Fitting a minibinder to a tail assembly chaperone from Paracoccaceae

The chemical problem at this site is that greasy and charged side chains sit side by side. The target, a tail assembly chaperone from Paracoccaceae, offers a helical surface where leucines and alanines alternate with arginines, a histidine and an aspartate, next to a loop with charges of both signs. A binder has to cover the hydrocarbon while leaving those polar groups either a partner or access to water. Every structure and outcome here is computed, so binding is a model's prediction and never a measurement.

The target sequence is: MQLNDILADAQDQDRGRDFELVDPLTGKPCGITLRIAGPDSATQHRARLALTDELAEMSDHDGRVSAADAEKARLNNLARCVLGWHILEDGKPLPFNHANVLRLLKGGQWVQAQVDAFAADRAAFKGERA

The starting binder, 88 residues long, is: SEEFRREVREVGEKAAEIAAEEDDPIEAAERLAEEILERIGDLSIELMKELLELEEFDAFAEKLGMSTFEALMTFFQLRAEWRRRRRQ

Predicted structure:
């Protein structure tokens, strides 16, 4: 393995992979597709640094972070891993932006759990090598 | 500084050793915090950012089943405890 292989892999992970959400009640795809940046991507690297800064800023004078602030930081971090999507609201395409990604994530823990699991799964981003 | 980065790298190596020895994520994090305090004398946000650059720290969190968020929250909790003791 050479340095150019490592850099090319990180760049490929930054383009992302499509992931379709599964409805946990039916076990079937629900028609929502998210493009997720990989664990070794520049996008996730920036997200980790932003998470650290956000937690530091939210800390009180004793250095503690409230449960509500911690949850907000967690959701922001998950949202930063999402690069794009295909999702409808009232039959129309929903614009891709941070606020709308947060709306989707807040819609259910099953959404958050699937996004979190996929964004951490290095094997999912190694398709050409597998 | 170059010396600070060297100390951080050594802490990363210790993180790998701790993860191999300790199965409890909280106890592993406490041991790592103690190592940091012994070597560097501080639990700073800058230190945490430098640790996030290390593959050894990623491996530490992964072996213990901790997401990046969980690891950071544990670090902030330990830092808060340490800062409180220092004010006494």
């Amino acid at each position: 393995m050479q340095l150019n292989d490592i850099l090319a892999d990180a760049q490929d992970q930054d383009r992302g992979r499509d992931f379709e959400l599964v409805d946990p009640l039916t076990g079937k795809p629900c028609g929502i597709t998210l493009r997720i940046a990989g664990p070794d991507s520049a996008t996730q690297h920036r997200a980790r640094l932003a998470l650290t800064d956000e937690l530091a800023e939210m800390s009180d004078h004793d250095g503690r972070v409230s449960a509500a602030d911690a949850e907000k930081a967690r959701l922001n971090n998950l949202a930063r891993c999402v690069l794009g999507w295909h999702i409808l609201e009232d039959g129309k395409p929903l614009p891709f932006n941070h606020a709308n990604v947060l709306r989707l994530l807040k819609g259910g823990q099953w959404v958050q759990a699937q996004v979190d699991a996929f964004a951490a799964d290095r094997a999912a981003f190694k398709g050409e090598r597998a | 500084s170059e010396e600070f980065r060297r100390e951080v790298r050594e802490v990363g190596e210790k993180a790998a050793e701790i993860a191999a020895e300790e199965d409890d994520p909280i106890e592993a994090a406490e041991r790592l915090a103690e190592e940091i305090l012994e070597r560097i004398g501080d639990l700073s946000i800058e230190l945490m950012k430098e640790l996030l650059e290390l593959e050894e720290f990623d491996a530490f969190a992964e072996k213990l089943g901790m997401s990046t968020f969980e690891a950071l929250m544990t670090f902030f909790q330990l830092r808060a405890e340490w800062r409180r003791r220092r004010r006494q």

The binder docks mainly through its third and fifth helices. From helix 3, I45, K49, L52 and E53 meet the target helix running from H45 to A56. From helix 5, T68 lies against the target's R48, while F69, L72, M73 and F76 cover a patch around the target's L51, L55, A56 and A70. Further along, the binder's A80, R84 and R87 face the target loop at D62, G63 and R64. Edits always refer to the binder, and each trial is compared with the parent, the best design up to that point.

Trial 1 is K49L+E53D, and the predicted effect is strongly negative. In the parent, the binder's K49 lays its chain across the target's L49 and T52 and forms a salt bridge with the target's D53, while the binder's E53 hydrogen-bonds to the target's H45. Leucine cannot make that salt bridge, and aspartate has less reach than glutamate. The model no longer places the binder reliably, and either edit could be responsible.

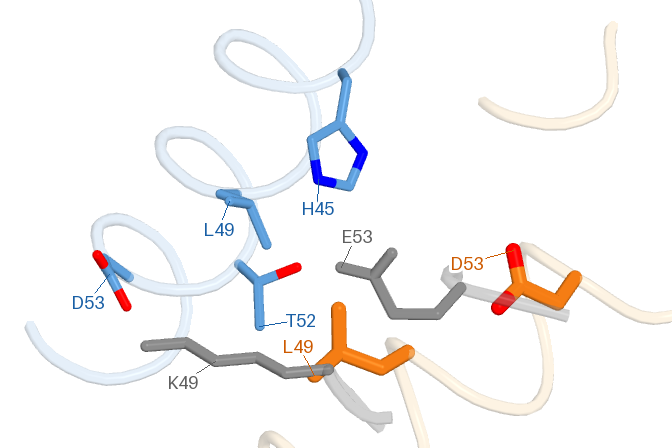
K49L+E53D beside the target's H45, L49, T52 and D53, with old side chains in gray, new ones in orange and target residues in blue. Dashes in these pictures mark polar contacts in a single prediction; the text goes by what most predictions agree on, which may be fewer bonds.

Trial 2, E38D, makes the binder more likely to bind, by the model. Position 38 is on helix 2, and neither acid makes lasting contact with the target. The edit keeps the charge and removes a methylene, and the contacts do not explain the gain. This design becomes the parent.

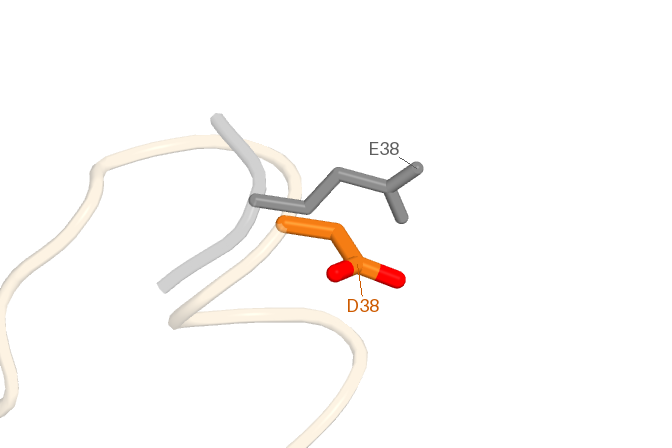
E38D, with no target residue near enough to be drawn.

Trial 3, A61M, is predicted to bind better. Neither alanine nor methionine at this helix 4 position engages the target consistently. The longer side chain might improve the binder's own packing, but that is a guess. M61 is carried forward along with D38.

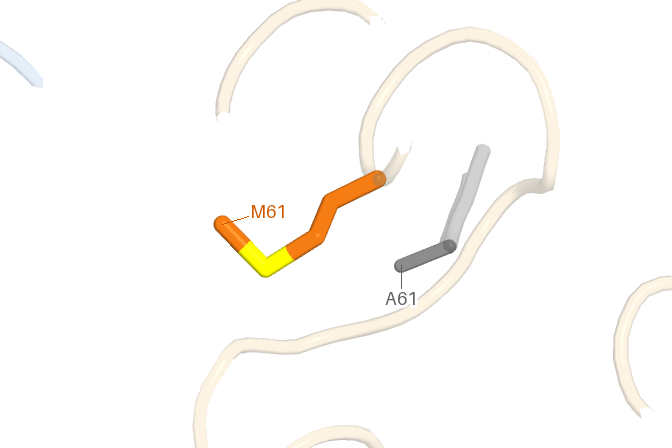
A61M, which has no target residue close enough to show.

In trial 4, F69M+A80G, the design is predicted to bind much worse. The binder's F69 sits among the target's L51, A70 and R74. Methionine keeps those neighbours and adds the target's L55, and the binder's M73 picks up the target's V65. Meanwhile A80, which rested against the target's G63 and R64, becomes a glycine that only grazes the loop. A flexible chain may fill the space less well than a ring, and glycine tends to weaken a helix, but the two effects cannot be separated. The added contacts do not rescue the design.

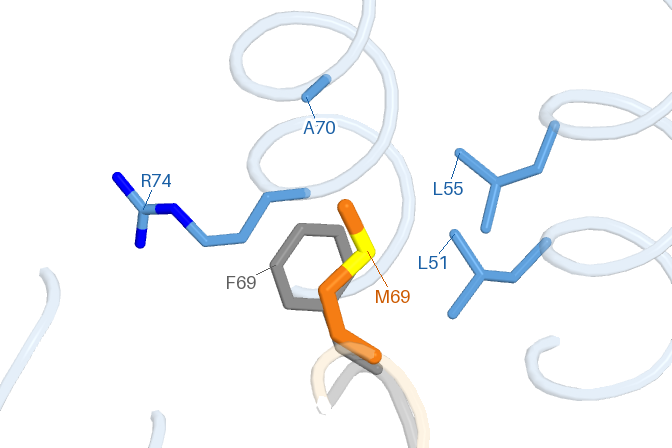
F69M among the target's L51, L55, A70 and R74.

Trial 5, E62L, leaves predicted binding essentially unchanged. The binder's E62, on helix 4, forms a salt bridge with the target's R122, and leucine gives this up without finding another partner. The bridge seems to be worth little, perhaps because water competes well for both charges. The parent stays.

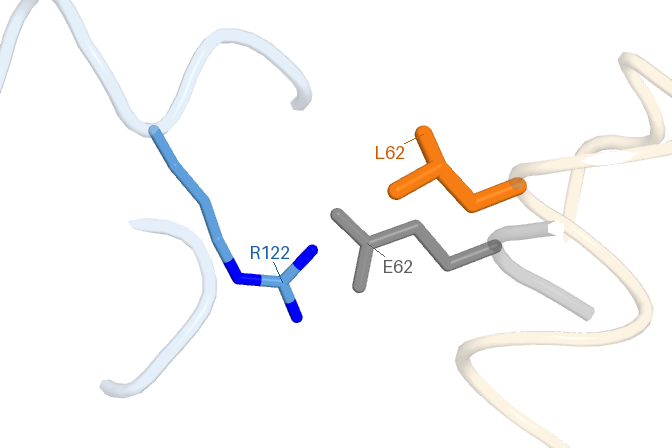
E62L near the target's R122.

With trial 6, F69N, the binder is far less likely to bind, by the model. A small polar amide replaces the ring that lay against the target's L51, A70 and R74, and no dependable docking remains. This edit stands alone, so the loss belongs to position 69. Asparagine probably covers too little of the nonpolar surface and is costly to take out of water.

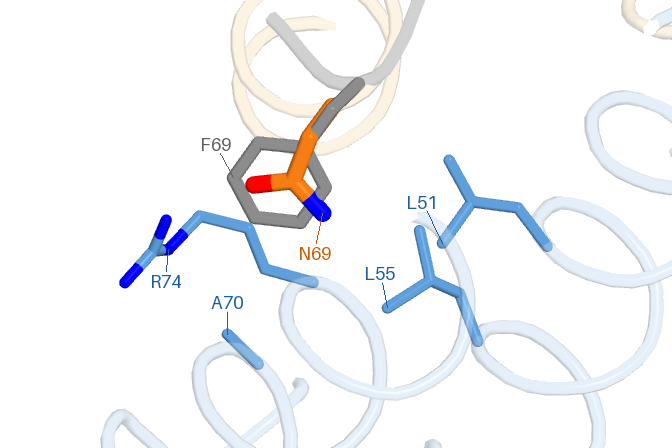
F69N with the target's L51, L55, A70 and R74.

For trial 7, I45M+L72Y, the predicted effect is again large and negative. The binder's I45 touches the target's A56, and its L72 fits against the target's L51, T52 and L55, in the middle of the patch. After the edits the binding geometry is uncertain. Tyrosine may be too bulky there, or its hydroxyl may lack a partner, though the swap of a branched isoleucine for methionine could also contribute.

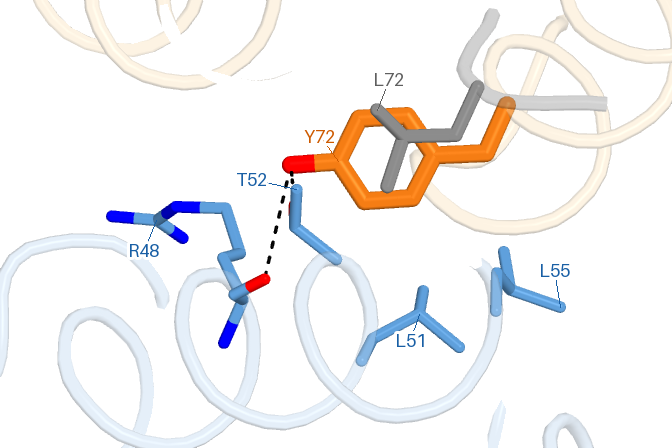
L72Y facing the target's R48, L51, T52 and L55.

Trial 8, E53Y+F76V, is predicted to bind far worse. The binder's new Y53 still hydrogen-bonds to the target's H45 and now leans against it too. At position 76, phenylalanine spanned the target's L55 and A56, whereas valine reaches only L55. The binder's L72 also loses the target's L55, and its A80 loses the target's R64. This loosening along helix 5 points toward the smaller side chain at 76, although the tyrosine is not cleared.

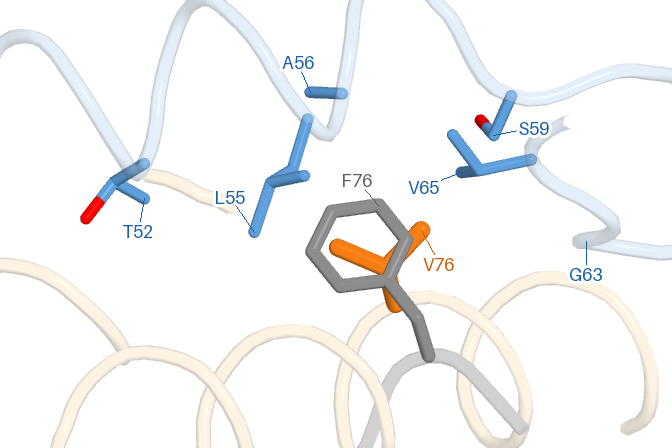
F76V with the target's T52, L55, A56, S59, G63 and V65.

Trial 9 combines E53D+F69L, and the predicted effect is negative. The shorter acid at binder position 53 hardly reaches the target's H45. The binder's L69 keeps the target's L51 and R74 but trades A70 for L55, while M73 and A80 lose their hold on the target's L55 and G63, respectively. The fall is milder than with asparagine at 69, which suggests that a hydrophobe partly substitutes for the ring. Aspartate 53 also appeared in trial 1, so the deeper loss there hints that the binder's K49 matters.

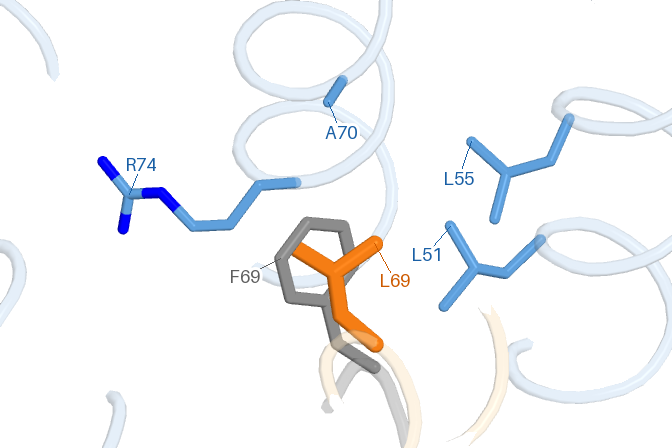
F69L against the target's L51, L55, A70 and R74.

Trial 10, A80E+R84F, yields a design less likely to bind, by the model. The binder's R84 lay against the target's R64, positive beside positive, and phenylalanine removes that pairing but does not engage the target. Glutamate at 80 gives up the target's G63 and R64 and lies against its D62, so one like-charge pairing may simply have replaced another. A new contact between the binder's F76 and the target's S59 does not make up the difference.

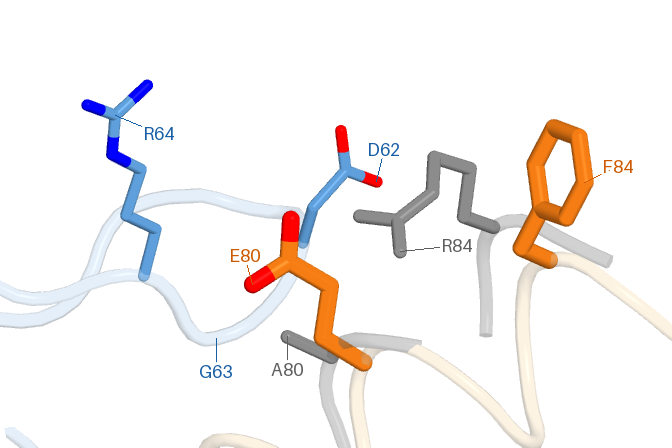
A80E+R84F beside the target's D62, G63 and R64.

Trial 11, E62I+R87H, is predicted to bind about as well as the parent. Isoleucine at binder position 62 only brushes the target's R122, and histidine at 87 drops the salt bridge that arginine made with the target's D62. Together with trial 5, this suggests that these outlying ion pairs carry little of the interface. Neither edit is kept.

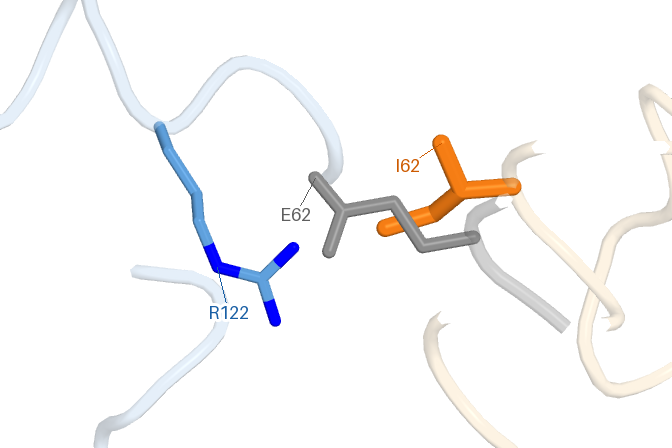
E62I next to the target's R122.

In trial 12, A16V+E53L, the predicted effect is positive. Binder position 16, on helix 1, stays clear of the target before and after. Leucine at 53 gives up the hydrogen bond to the target's H45 and makes only glancing contact with it, so that bond is evidently dispensable here. Leucine may suit a spot near the target's L49, or valine may help within the binder, but the contacts do not settle it. Both edits pass into the new parent.

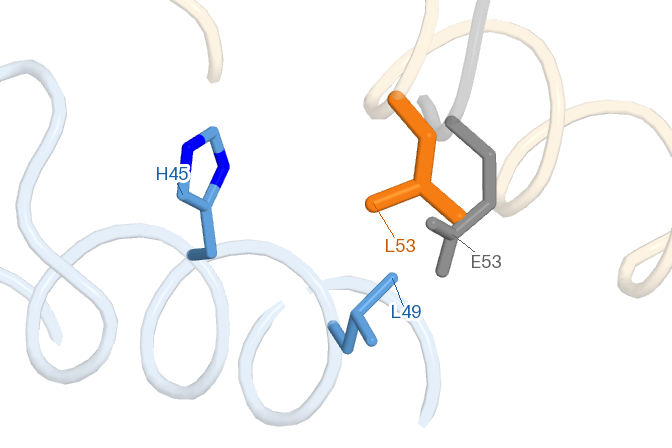
E53L near the target's H45 and L49.

Trial 13, F76L+A80Y, is much less likely to bind, by the model. Like valine earlier, leucine at binder position 76 keeps the target's L55 and loses A56. Tyrosine at 80 leaves the target's G63, lies against D62 and R64, and hydrogen-bonds to R64, while the binder's R84 is no longer close to that arginine. These changes at the loop look attractive on paper, but they may be outweighed by the missing ring at 76, or the large tyrosine may prop the helix away.

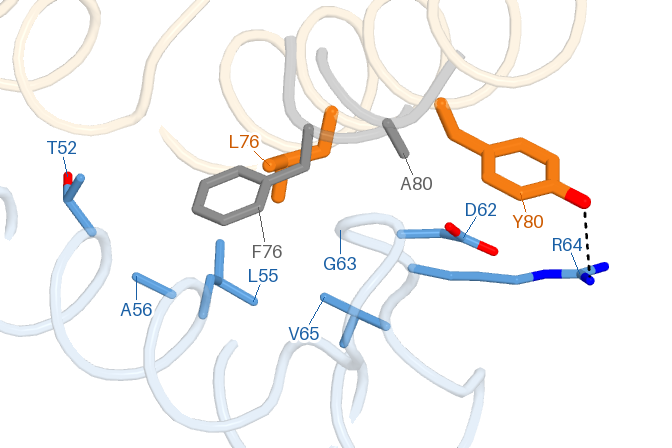
F76L+A80Y with the target's T52, L55, A56, D62, G63, R64 and V65.

Trial 14, L52G+T68D, is predicted to bind much worse. The binder's L52 and T68 both rest against the target's R48, and with the edits the model cannot settle on a bound arrangement. An aspartate near an arginine might seem promising, but arginine also has a hydrocarbon stem that nonpolar groups can cover. Glycine removes such cover and may destabilize helix 3, so the aspartate cannot be judged separately.

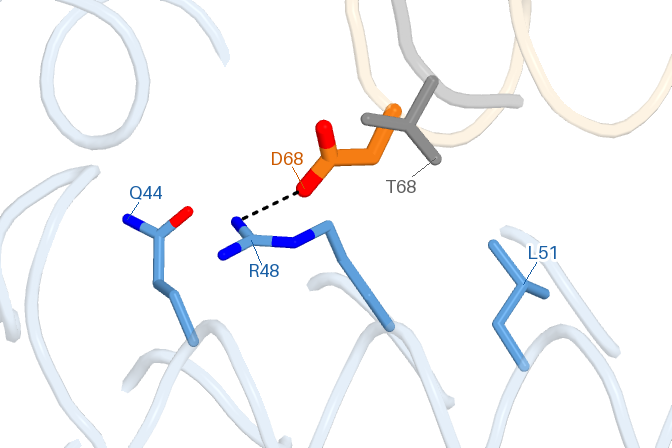
T68D near the target's Q44, R48 and L51.

For trial 15, F69E, the predicted effect is sharply negative. Glutamate could in principle pair with the target's R74, but it also brings a charge to the target's L51 and A70, where the ring used to lie, and the model finds no convincing complex. Both polar replacements at 69 do very poorly on their own, which argues that this position needs nonpolar bulk.

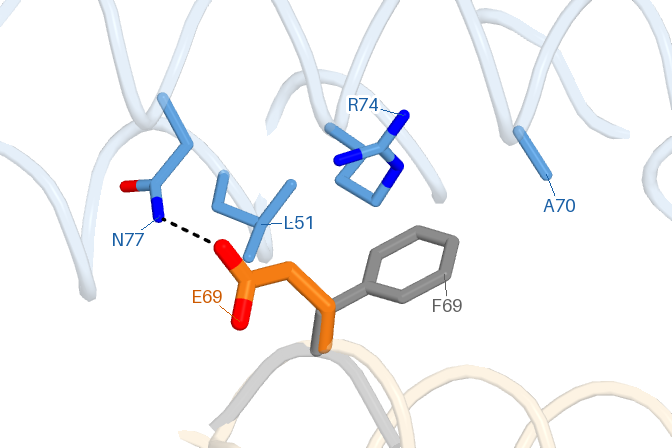
F69E with the target's L51, A70, R74 and N77.

Trial 16, T68V+R83K, is predicted to bind better. Valine has the shape of threonine with a methyl in place of the hydroxyl, and it stays against the target's R48. The binder's K83 just skims the target's D62, where the arginine had no regular partner. Elsewhere, the binder's L52 gains a backbone hydrogen bond with the target's R48, its D58 forms a salt bridge with the same arginine, and its L53 settles against the target's L49. A snugger fit around R48 is a plausible explanation, though neither edit is tested alone. Both are kept.

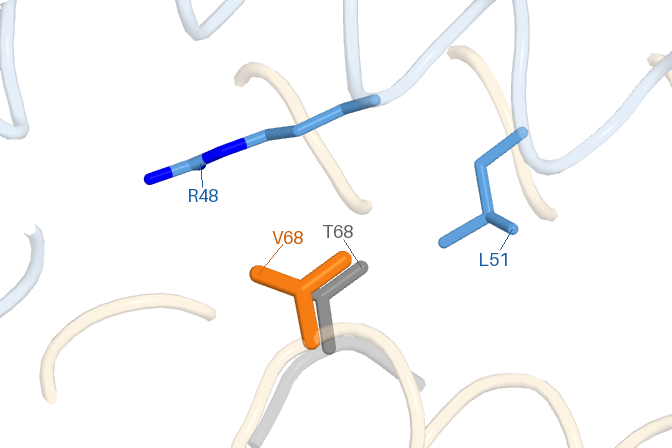
T68V beside the target's R48 and L51.

This last design is the best of the run, carrying A16V+E38D+E53L+A61M+T68V+R83K. It is predicted to bind far better than the starting binder, and its interface is modelled with confidence.

Its sequence is: SEEFRREVREVGEKAVEIAAEEDDPIEAAERLAEEILDRIGDLSIELMKELLLLEEFDAFMEKLGMSVFEALMTFFQLRAEWKRRRRQ

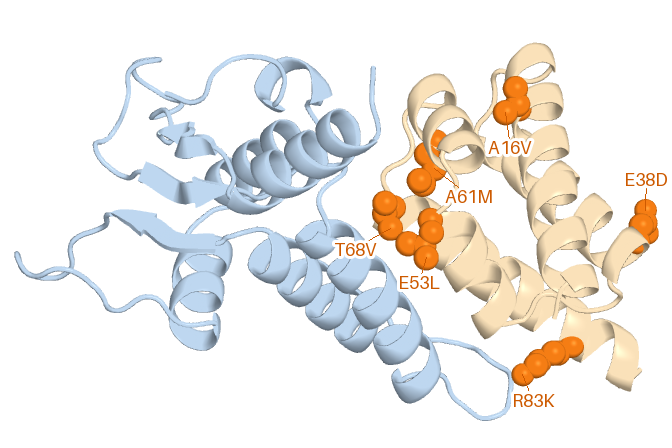
The whole final complex, with the target in pale blue, the binder in pale orange and the side chains that differ from the start as orange spheres.

The predictions favor a binder that covers the target's L51, L55, A56 and A70 with closely fitted nonpolar side chains. The firmest case is phenylalanine at binder position 69, where a polar or acidic residue is very costly. Paired edits also support phenylalanine at 76, leucine at 72 and isoleucine at 45, while the neighbouring M73 is untested. Around the target's R48, the favored arrangement is the binder's L52 and V68 alongside the arginine, with D58 answering its charge. Binder position 49 appears to suit lysine, which offers hydrocarbon to the target's L49 and T52 and a charge to its D53, and binder position 53 accepts leucine. Facing the target loop, alanine remains the preferred residue at 80, although its replacements all came with other edits.

The things to avoid, by the model, are shrinking the aromatic side chains at 69 and 76, bringing polar groups into the nonpolar patch, and probably putting glycine in the contacting helices. The salt bridges from binder positions 62 and 87 appear optional, and a new hydrogen bond or extra contact is no assurance of better predicted binding if the central packing suffers. Positions off the interface, such as 38 and 61, can also improve the prediction, for reasons the contacts do not reveal.